# Mutating a minibinder against a Bacillaceae response regulator

The target is a response regulator transcription factor from Bacillaceae, or possibly one domain of it.

Target sequence: MIAEESAMLNTTECLIVHMIANELPNKVIAAELNYSQRMVEYHINKISRKLNVHTRVGIIVKAYENNILHKKNATL

The binder is an 82-residue miniprotein with this starting sequence: QDLLDRFIAIAVAVVRSEPDPSRARHEFRRRLREAGLGGASPGALSPPQILFMVRMLVRRRPDLSDAAAAREARRILERLQQ

Here is the predicted structure of the unmutated complex.
């Protein structure tokens, strides 16, 4: 059975989306959050599945559609 | 949240005193331990996540006072939780 997709991101996932919108590479995201790069990849893959997208650009487009990002708060 | 506000206030002070992100992360951990907050959870975001949020805010709005920056950081966190 395929796991159900969800557009509901938790707070950490929303923060990572904002970091992606700020064009931070995974290495920098990992350093900022005290994660391994593999952990960052895991979270990004989970975000992609929840948003039903395949790329970092796709994440950002879908995040705007779902009101995770807004024009005035794309940066923190 | 009284506890979250304490984490944010410390994060604002650290970001202002330590522009280098690596040094700021070390200093933040140190100050949290000294304040007795080393094992405390501030809520939905971890301490490193709070520090990152505050750094981005202070970089975007260097004109804000520490108190105003803390208030704005609190509002950003509330938006992230909706």
């Amino acid at each position: 059975m395929i796991a159900e997709e969800s557009a509901m991101l938790n707070t950490t996932e929303c923060l990572i989306v904002h970091m992606i919108a700020n064009e931070l590479p995974n290495k920098v995201i990992a350093a900022e959050l005290n994660y391994s790069q593999r952990m960052v990849e895991y979270h990004i893959n989970k975000i992609s599945r929840k948003l039903n997208v395949h790329t970092r650009v796709g994440i950002i487009v879908k995040a705007y559609e779902n009101n995770i990002l807004h024009k005035k708060n794309a940066t923190l | 949240q009284d506890l979250l506000d304490r984490f944010i206030a410390i994060a604002v002070a650290v970001v202002r005193s330590e522009p280098d992100p690596s040094r700021a992360r070390h200093e933040f951990r140190r100050r949290l331990r000294e304040a007795g907050l080393g094992g405390a959870s501030p809520g939905a975001l971890s301490p490193p996540q709070i520090l990152f949020m505050v750094r981005m805010l202070v970089r975007r709005r260097p004109d804000l006072s520490d108190a105003a920056a803390a208030r704005e950081a609190r509002r950003i966190l509330e938006r992230l939780q909706q």

The site on the target comprises helical residues T11, T12, C14, L15, H18, M19, N22, A31, E32 and L33, and loop residues M8, L24, N34, T75 and L76.

All structures and outcomes here are computed rather than measured, with each effect resting on a score for the predicted interface. Each candidate mutates the baseline, the best binder so far, and is compared with it.

## S to E at position 41, Q to P at position 49

Problem: What follows from a glutamate in a binder loop and a proline in helix 3?

Solution: The pair is computed to be unfavorable. Neither the starting design nor this candidate docks convincingly, so contacts cannot explain why.

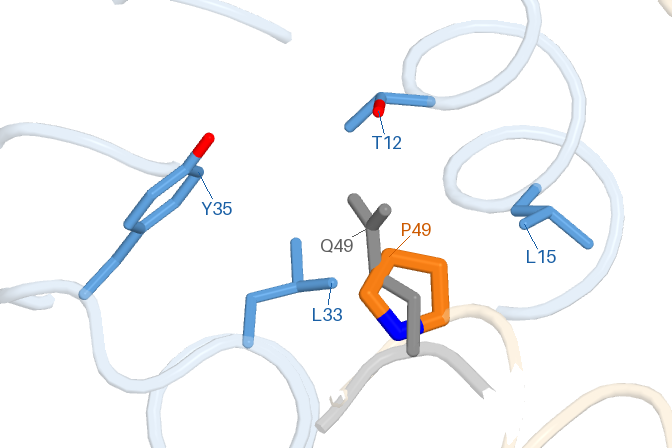
Q to P at position 49, with the old side chain gray, the new one orange, and target T12, L15, L33 and Y35 blue. Each close-up shows one of several predicted models, with close polar atoms joined by dashes; the text follows the consensus of the predictions, so the two can differ.

## L to I at position 45, R to A at position 60

Problem: How does the binder fare with a reshaped loop side chain and a charge removed from helix 3?

Solution: It is inferior by the score. Its placement remains uncertain, and neither mutation can be singled out.

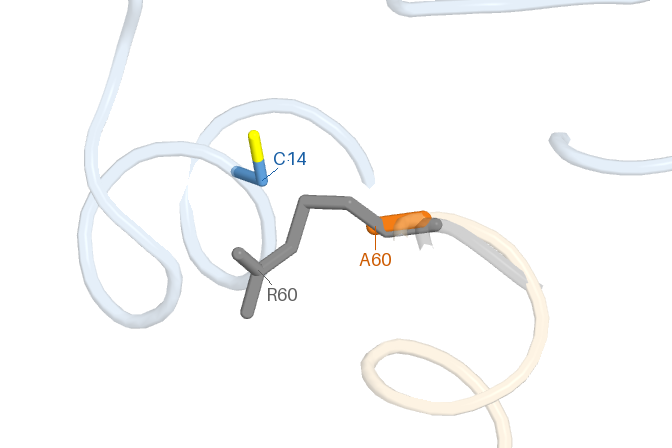
R to A at position 60 near target C14, with the old binder overlaid on the new pose.

## Q to E at position 81

Problem: What does exchanging an amide for an acid in helix 4 do?

Solution: The mutation is computed to be unfavorable. It adds negative charge at nearly constant size, but there is no dependable interface to interpret.

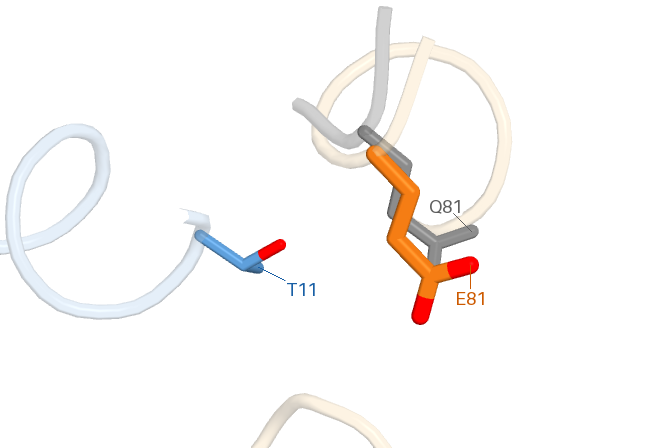
Q to E at position 81, with target T11.

## R to L at position 25, L to K at position 45

Problem: What happens when helix 2 gives up a positive charge and a loop acquires one?

Solution: The candidate is inferior by the score. The binder still has no settled position from which to infer a cause.

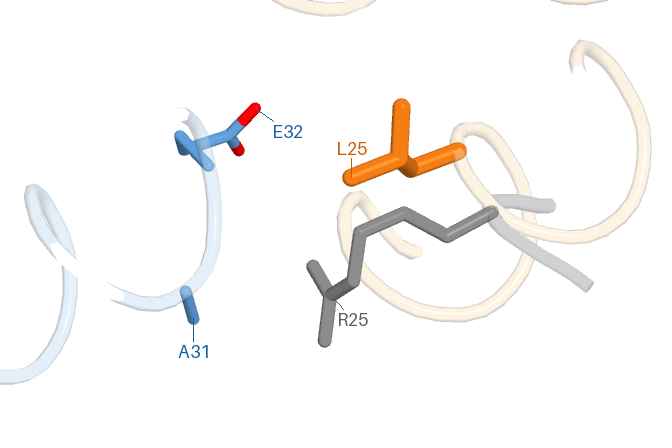
R to L at position 25, with target A31 and E32.

## Q to P at position 1

Problem: Does proline at the binder's N-terminus matter?

Solution: The score is essentially unchanged, and the docking stays unresolved. The starting design remains the baseline.

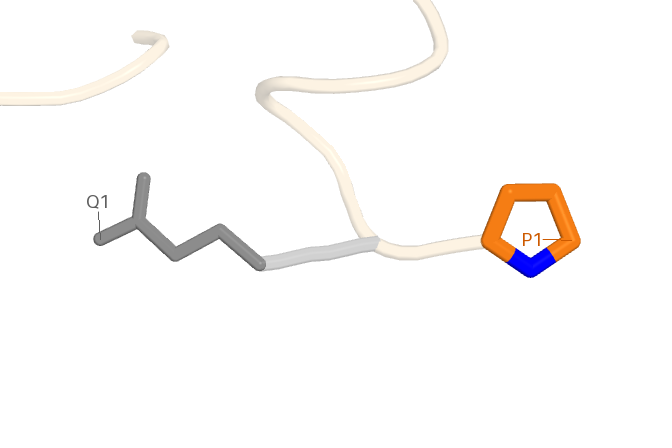
Q to P at position 1, with the old binder overlaid on the new pose and no target residue nearby.

## F to Y at position 52, Q to E at position 81

Problem: How does an added hydroxyl in helix 3 combine with the acid in helix 4?

Solution: The candidate is far superior by the score and becomes the baseline. A defined interface appears, with binder Y52 lying against target L15, H18, M19 and E32 and hydrogen bonding to H18. Binder E81 only grazes target T11.

Since E81 alone is unfavorable, the tyrosine makes the difference in this background. Plausibly, its ring suits the nonpolar leucine and methionine while its hydroxyl suits their polar neighbors.

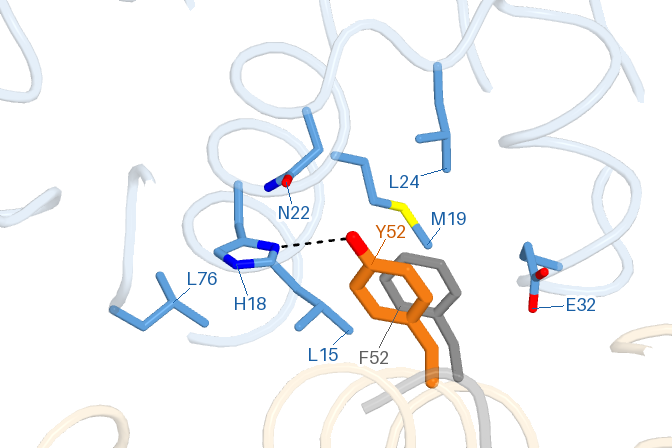
F to Y at position 52, with target residues including L15, H18, M19 and E32.

## A to S at position 24, M to I at position 53

Problem: What comes of a serine in helix 2 and a branched side chain beside binder Y52?

Solution: The pair is computed to be favorable, and both mutations carry forward. Binder I53 packs against target L15, which methionine only brushed, although binder L80 loses contact with target C14. Position 24 has no lasting target contact either way. The less flexible isoleucine may fit the leucine better, but its contribution is not isolated.

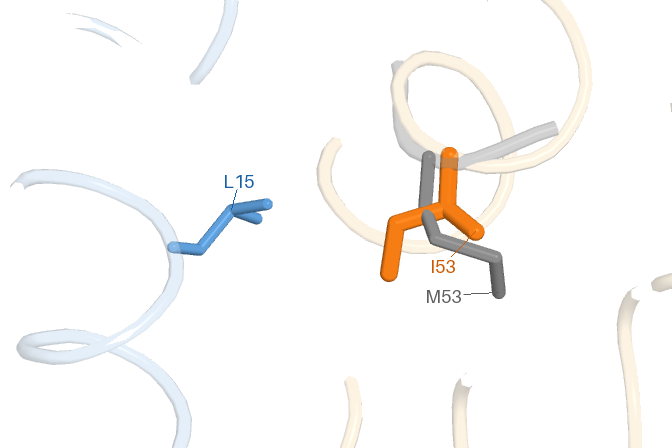
M to I at position 53, with target L15.

## R to Q at position 25, L to F at position 80

Problem: How do a neutral amide in helix 2 and an aromatic ring in helix 4 compare with the baseline?

Solution: They are far inferior by the score. Binder R25 packs against target A31 and E32, hydrogen bonds to the A31 backbone and forms a salt bridge with E32. Glutamine offers only a hydrogen bond to the E32 backbone.

Binder F80 keeps leucine's contacts with target T11 and L76 and adds C14 and L15. Other contacts form too, though binder R60 leaves target T75. The lost charge pair or the ring's bulk may outweigh this extra packing.

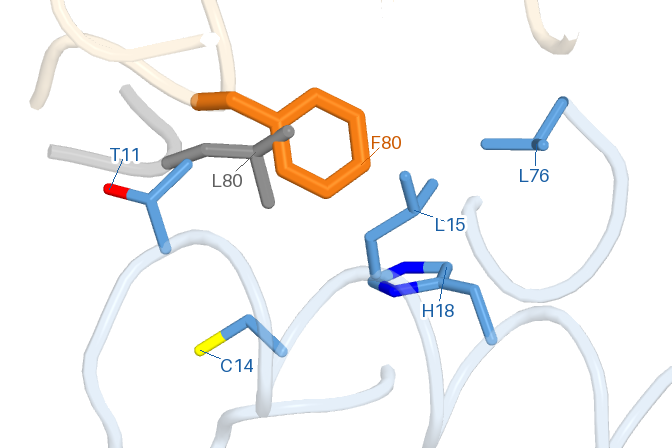
L to F at position 80, with target T11, C14, L15, H18 and L76.

## R to I at position 60, L to F at position 80

Problem: What if the same ring accompanies a nonpolar residue in helix 3?

Solution: This is computed to be strongly unfavorable. Binder I60 loses arginine's contact with target T75. Binder F80 touches target T11 and C14 and makes a backbone hydrogen bond to T11, but gives up target L76. Both mutations thus withdraw contacts from the target's tail, a possible cause.

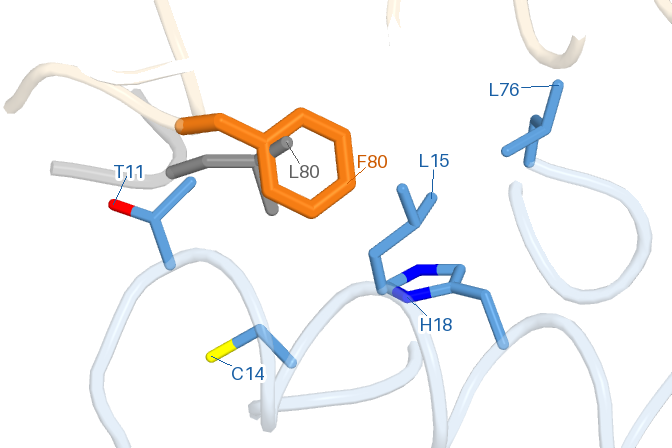
L to F at position 80, among target T11, C14, L15, H18 and L76.

## R to E at position 60, L to I at position 80

Problem: What results from a charge reversal together with an isomer of leucine?

Solution: The result is far inferior by the score. Binder E60 no longer holds target T75, binder I80 retains target T11 but not L76, and the binder shifts on the target. Arginine's reach and leucine's shape may both matter at the tail.

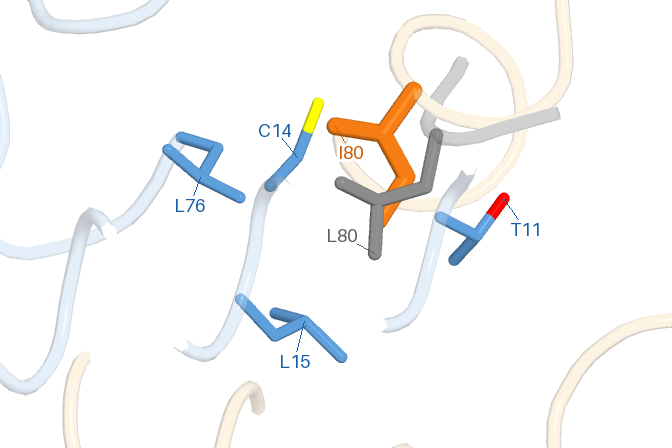
L to I at position 80, with target T11, C14, L15 and L76.

## R to P at position 79, E to R at position 81

Problem: How does the end of helix 4 respond to a proline and a reversed charge?

Solution: The combination is computed to be highly unfavorable. Faint contacts from binder R79 to target L76 and binder E81 to target T11 vanish, and binder L45 also leaves T11. These losses seem modest for such a drop. Proline, lacking a backbone NH, may additionally distort the helix next to binder L80.

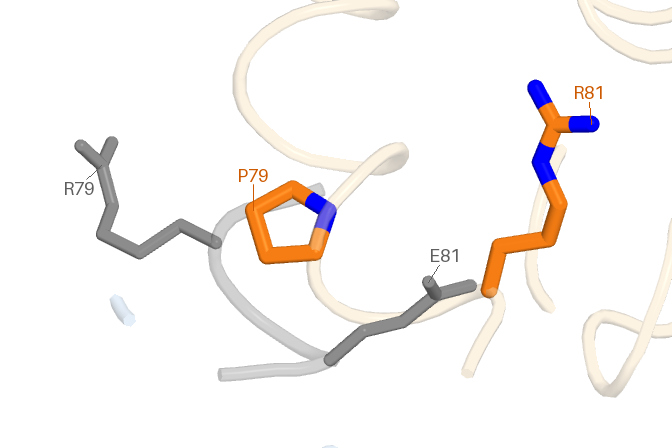
R to P at position 79 and E to R at position 81, with the old binder overlaid on the new pose and no target residue nearby.

## Q to P at position 49

Problem: What does proline do on its own, early in helix 3?

Solution: It is superior by the score and joins the baseline. Binder P49 gives up glutamine's hydrogen bond to target T12, keeps L15 and gains L33. Elsewhere, binder P48 meets target N34, binder Y52 meets target L24, and binder I76 meets target L76.

Proline is often tolerated in a helix's first turn, and its nonpolar ring may suit the neighboring leucines. The same mutation is unfavorable alongside E41 in the starting design, so its partner or background evidently matters.

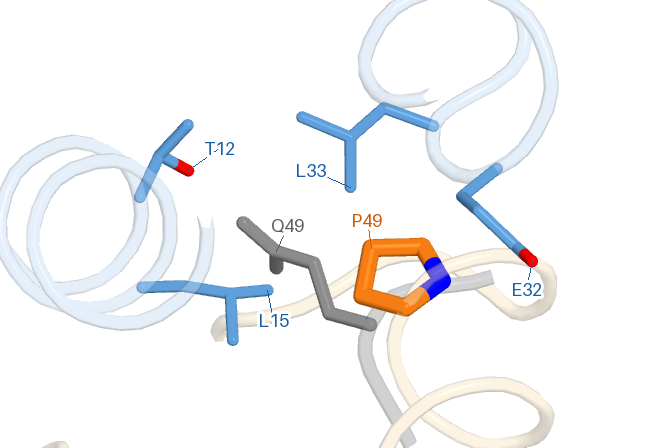
Q to P at position 49, with target T12, L15, E32 and L33.

## I to V at position 76

Problem: Does trimming one carbon from this helix 4 side chain have an effect?

Solution: The mutation is computed to be about neutral and is not kept. Valine rests against target L76 as isoleucine does, suggesting the extra carbon is dispensable.

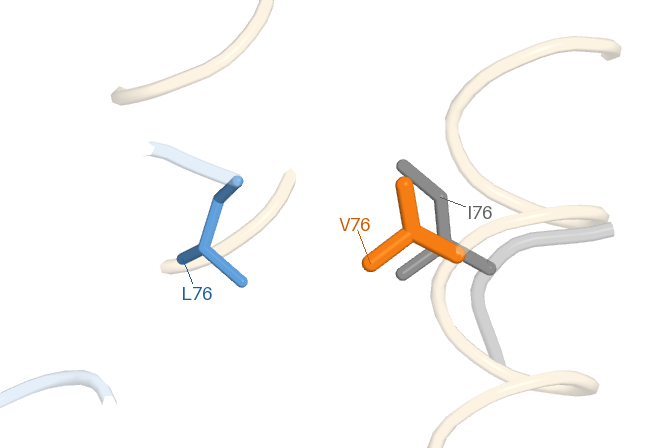
I to V at binder position 76, with target L76.

## Y to E at position 52, L to F at position 80

Problem: What happens when one aromatic ring becomes an acid and another is introduced in helix 4?

Solution: The candidate is far inferior by the score and cannot be placed reliably. In the baseline, binder Y52 covers target L15, M19, L24 and E32, while binder L80 touches target L76 and makes a backbone hydrogen bond to T11. Glutamate would plausibly fit poorly among nonpolar residues and beside another acid, though F80 may share responsibility.

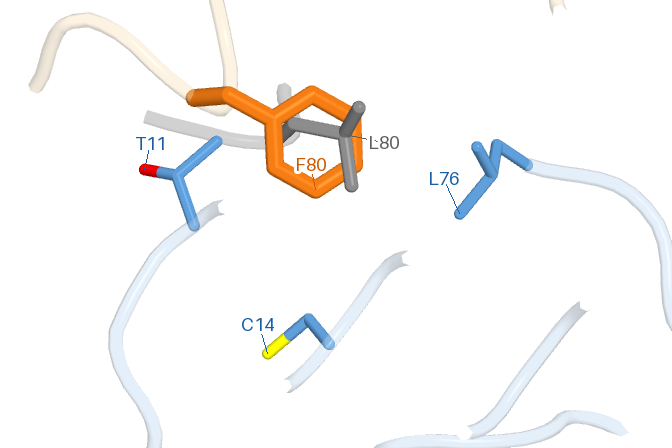
L to F at position 80, overlaid on the earlier pose, with target T11, C14 and L76.

## R to Q at position 60, L to I at position 80

Problem: How does a neutral, polar residue at position 60 fare alongside isoleucine?

Solution: The pair is computed to be strongly unfavorable, and the docking becomes uncertain. Binder R60 only skims target T75 and L76 in this baseline, which explains little. Isoleucine's branch near the backbone could disturb binder L80's contacts with target T11 and L76, but the two effects cannot be separated.

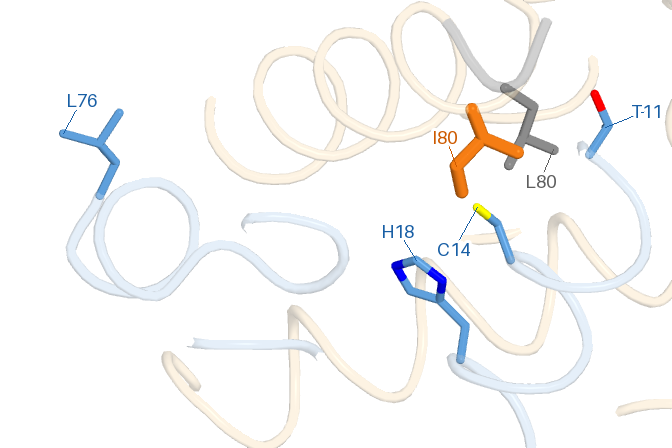
L to I at position 80, with target T11, C14, H18 and L76.

## R to E at position 60, E to M at position 81

Problem: What follows from an acid in helix 3 and a methionine in helix 4?

Solution: By the score, this candidate is far inferior, and no trustworthy arrangement remains. Binder R60 and E81 touch the target only lightly, at its tail and T11 respectively, so contacts do not explain the size of the drop. Altered charge may contribute, and here binder L80 is unchanged.

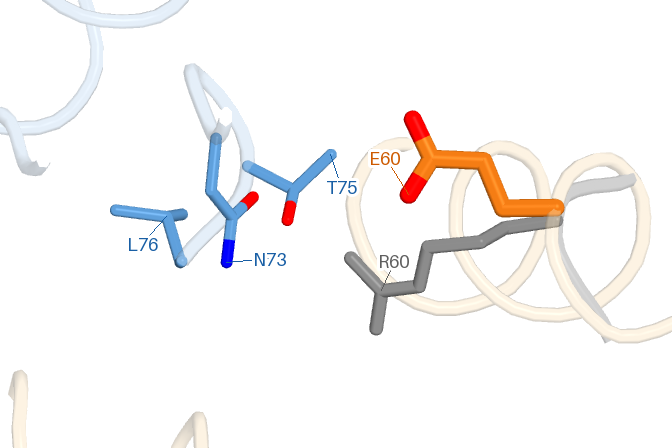
R to E at position 60, overlaid on the earlier pose, with target N73, T75 and L76.

## P to S at position 48, I to R at position 53

Problem: How does helix 3 respond to a small polar residue and a long charged one?

Solution: They are computed to be very unfavorable, leaving the interface undefined. In the baseline, binder P48 sits against target L33 and N34, and binder I53 against target L15. Serine offers less nonpolar surface and arginine brings charge to a leucine, so either could spoil the packing.

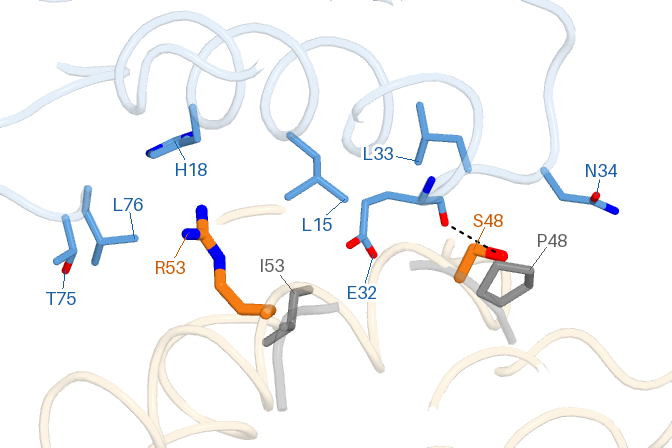
P to S at position 48 and I to R at position 53, with target residues including L15, L33 and N34.

## P to A at position 47, I to A at position 76

Problem: What do alanines in helices 3 and 4 do?

Solution: The candidate is superior by the score and becomes the baseline. Position 47 has no persistent target contact before or after, and binder A76 still touches target L76. The contacts leave the gain unexplained, although alanine's preference for helices could help at either position.

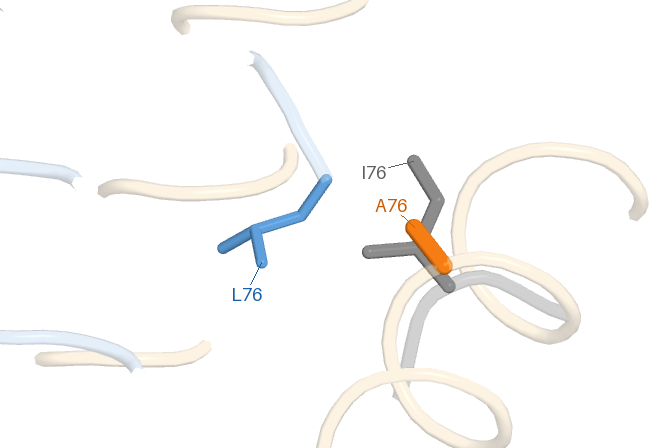
I to A at binder position 76, with target L76.

## P to E at position 49, D to E at position 63

Problem: What is the effect of glutamates early in helix 3 and in the following loop?

Solution: The pair is computed to be unfavorable and is dropped. Binder E49 hydrogen bonds to target T12 and packs against T12 and L15, but loses proline's contact with L33. Binder A44 also leaves target T11, and binder P48 leaves target N34. Position 63 makes no consistent contact in either form. As with glutamine at position 49, bonding to target T12 appears less useful than packing toward L33.

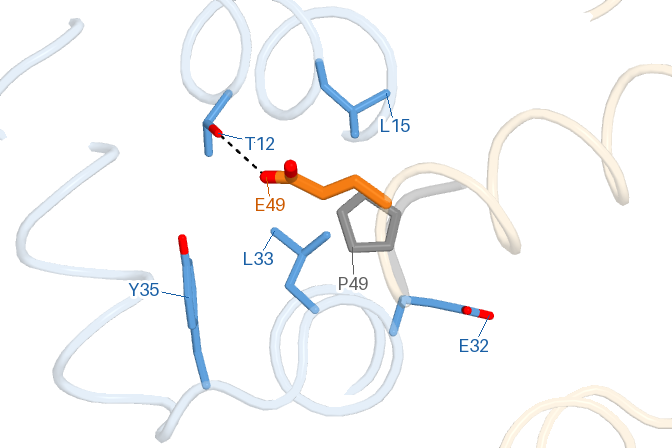
P to E at position 49, with target T12, L15, E32, L33 and Y35.

## The final design and what the target wants

The best design, far superior to the start by the score and with a confidently predicted interface, is: QDLLDRFIAIAVAVVRSEPDPSRSRHEFRRRLREAGLGGASPGALSAPPILYIVRMLVRRRPDLSDAAAAREARRALERLEQ

It carries A to S at position 24, P to A at 47, Q to P at 49, F to Y at 52, M to I at 53, I to A at 76 and Q to E at 81.

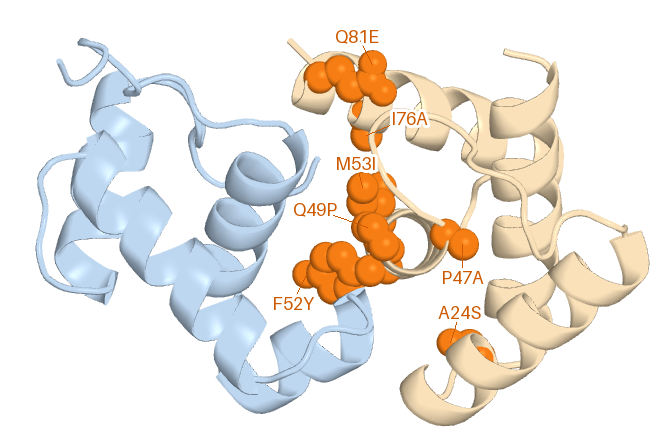
The final complex, with the target pale blue, the binder pale orange and side chains that differ from the start as orange spheres.

The predictions favor a largely nonpolar face on binder helix 3. The clearest evidence supports tyrosine at position 52, over target L15, M19, L24 and E32, and proline at 49, against target L33. Binder P48 extends this face to target N34, and binder I53 meets target L15 and L76.

Around that face, they favor arginines: binder R25 and R55 form salt bridges with target E32, binder R60 lies on target T75, and binder R79 hydrogen bonds to the target L76 backbone. Leucine at position 80 packs against target C14, L15 and L76, a small residue suffices at position 76, and binder A44 and L45 cover target T11.

The predictions disfavor charge at binder positions 49, 52 and 53, loss of arginine at 25 or 60, proline at 79, and phenylalanine or isoleucine at 80. Each of these cautions comes from paired mutations, so it is firmer for the combinations tried than for any single residue.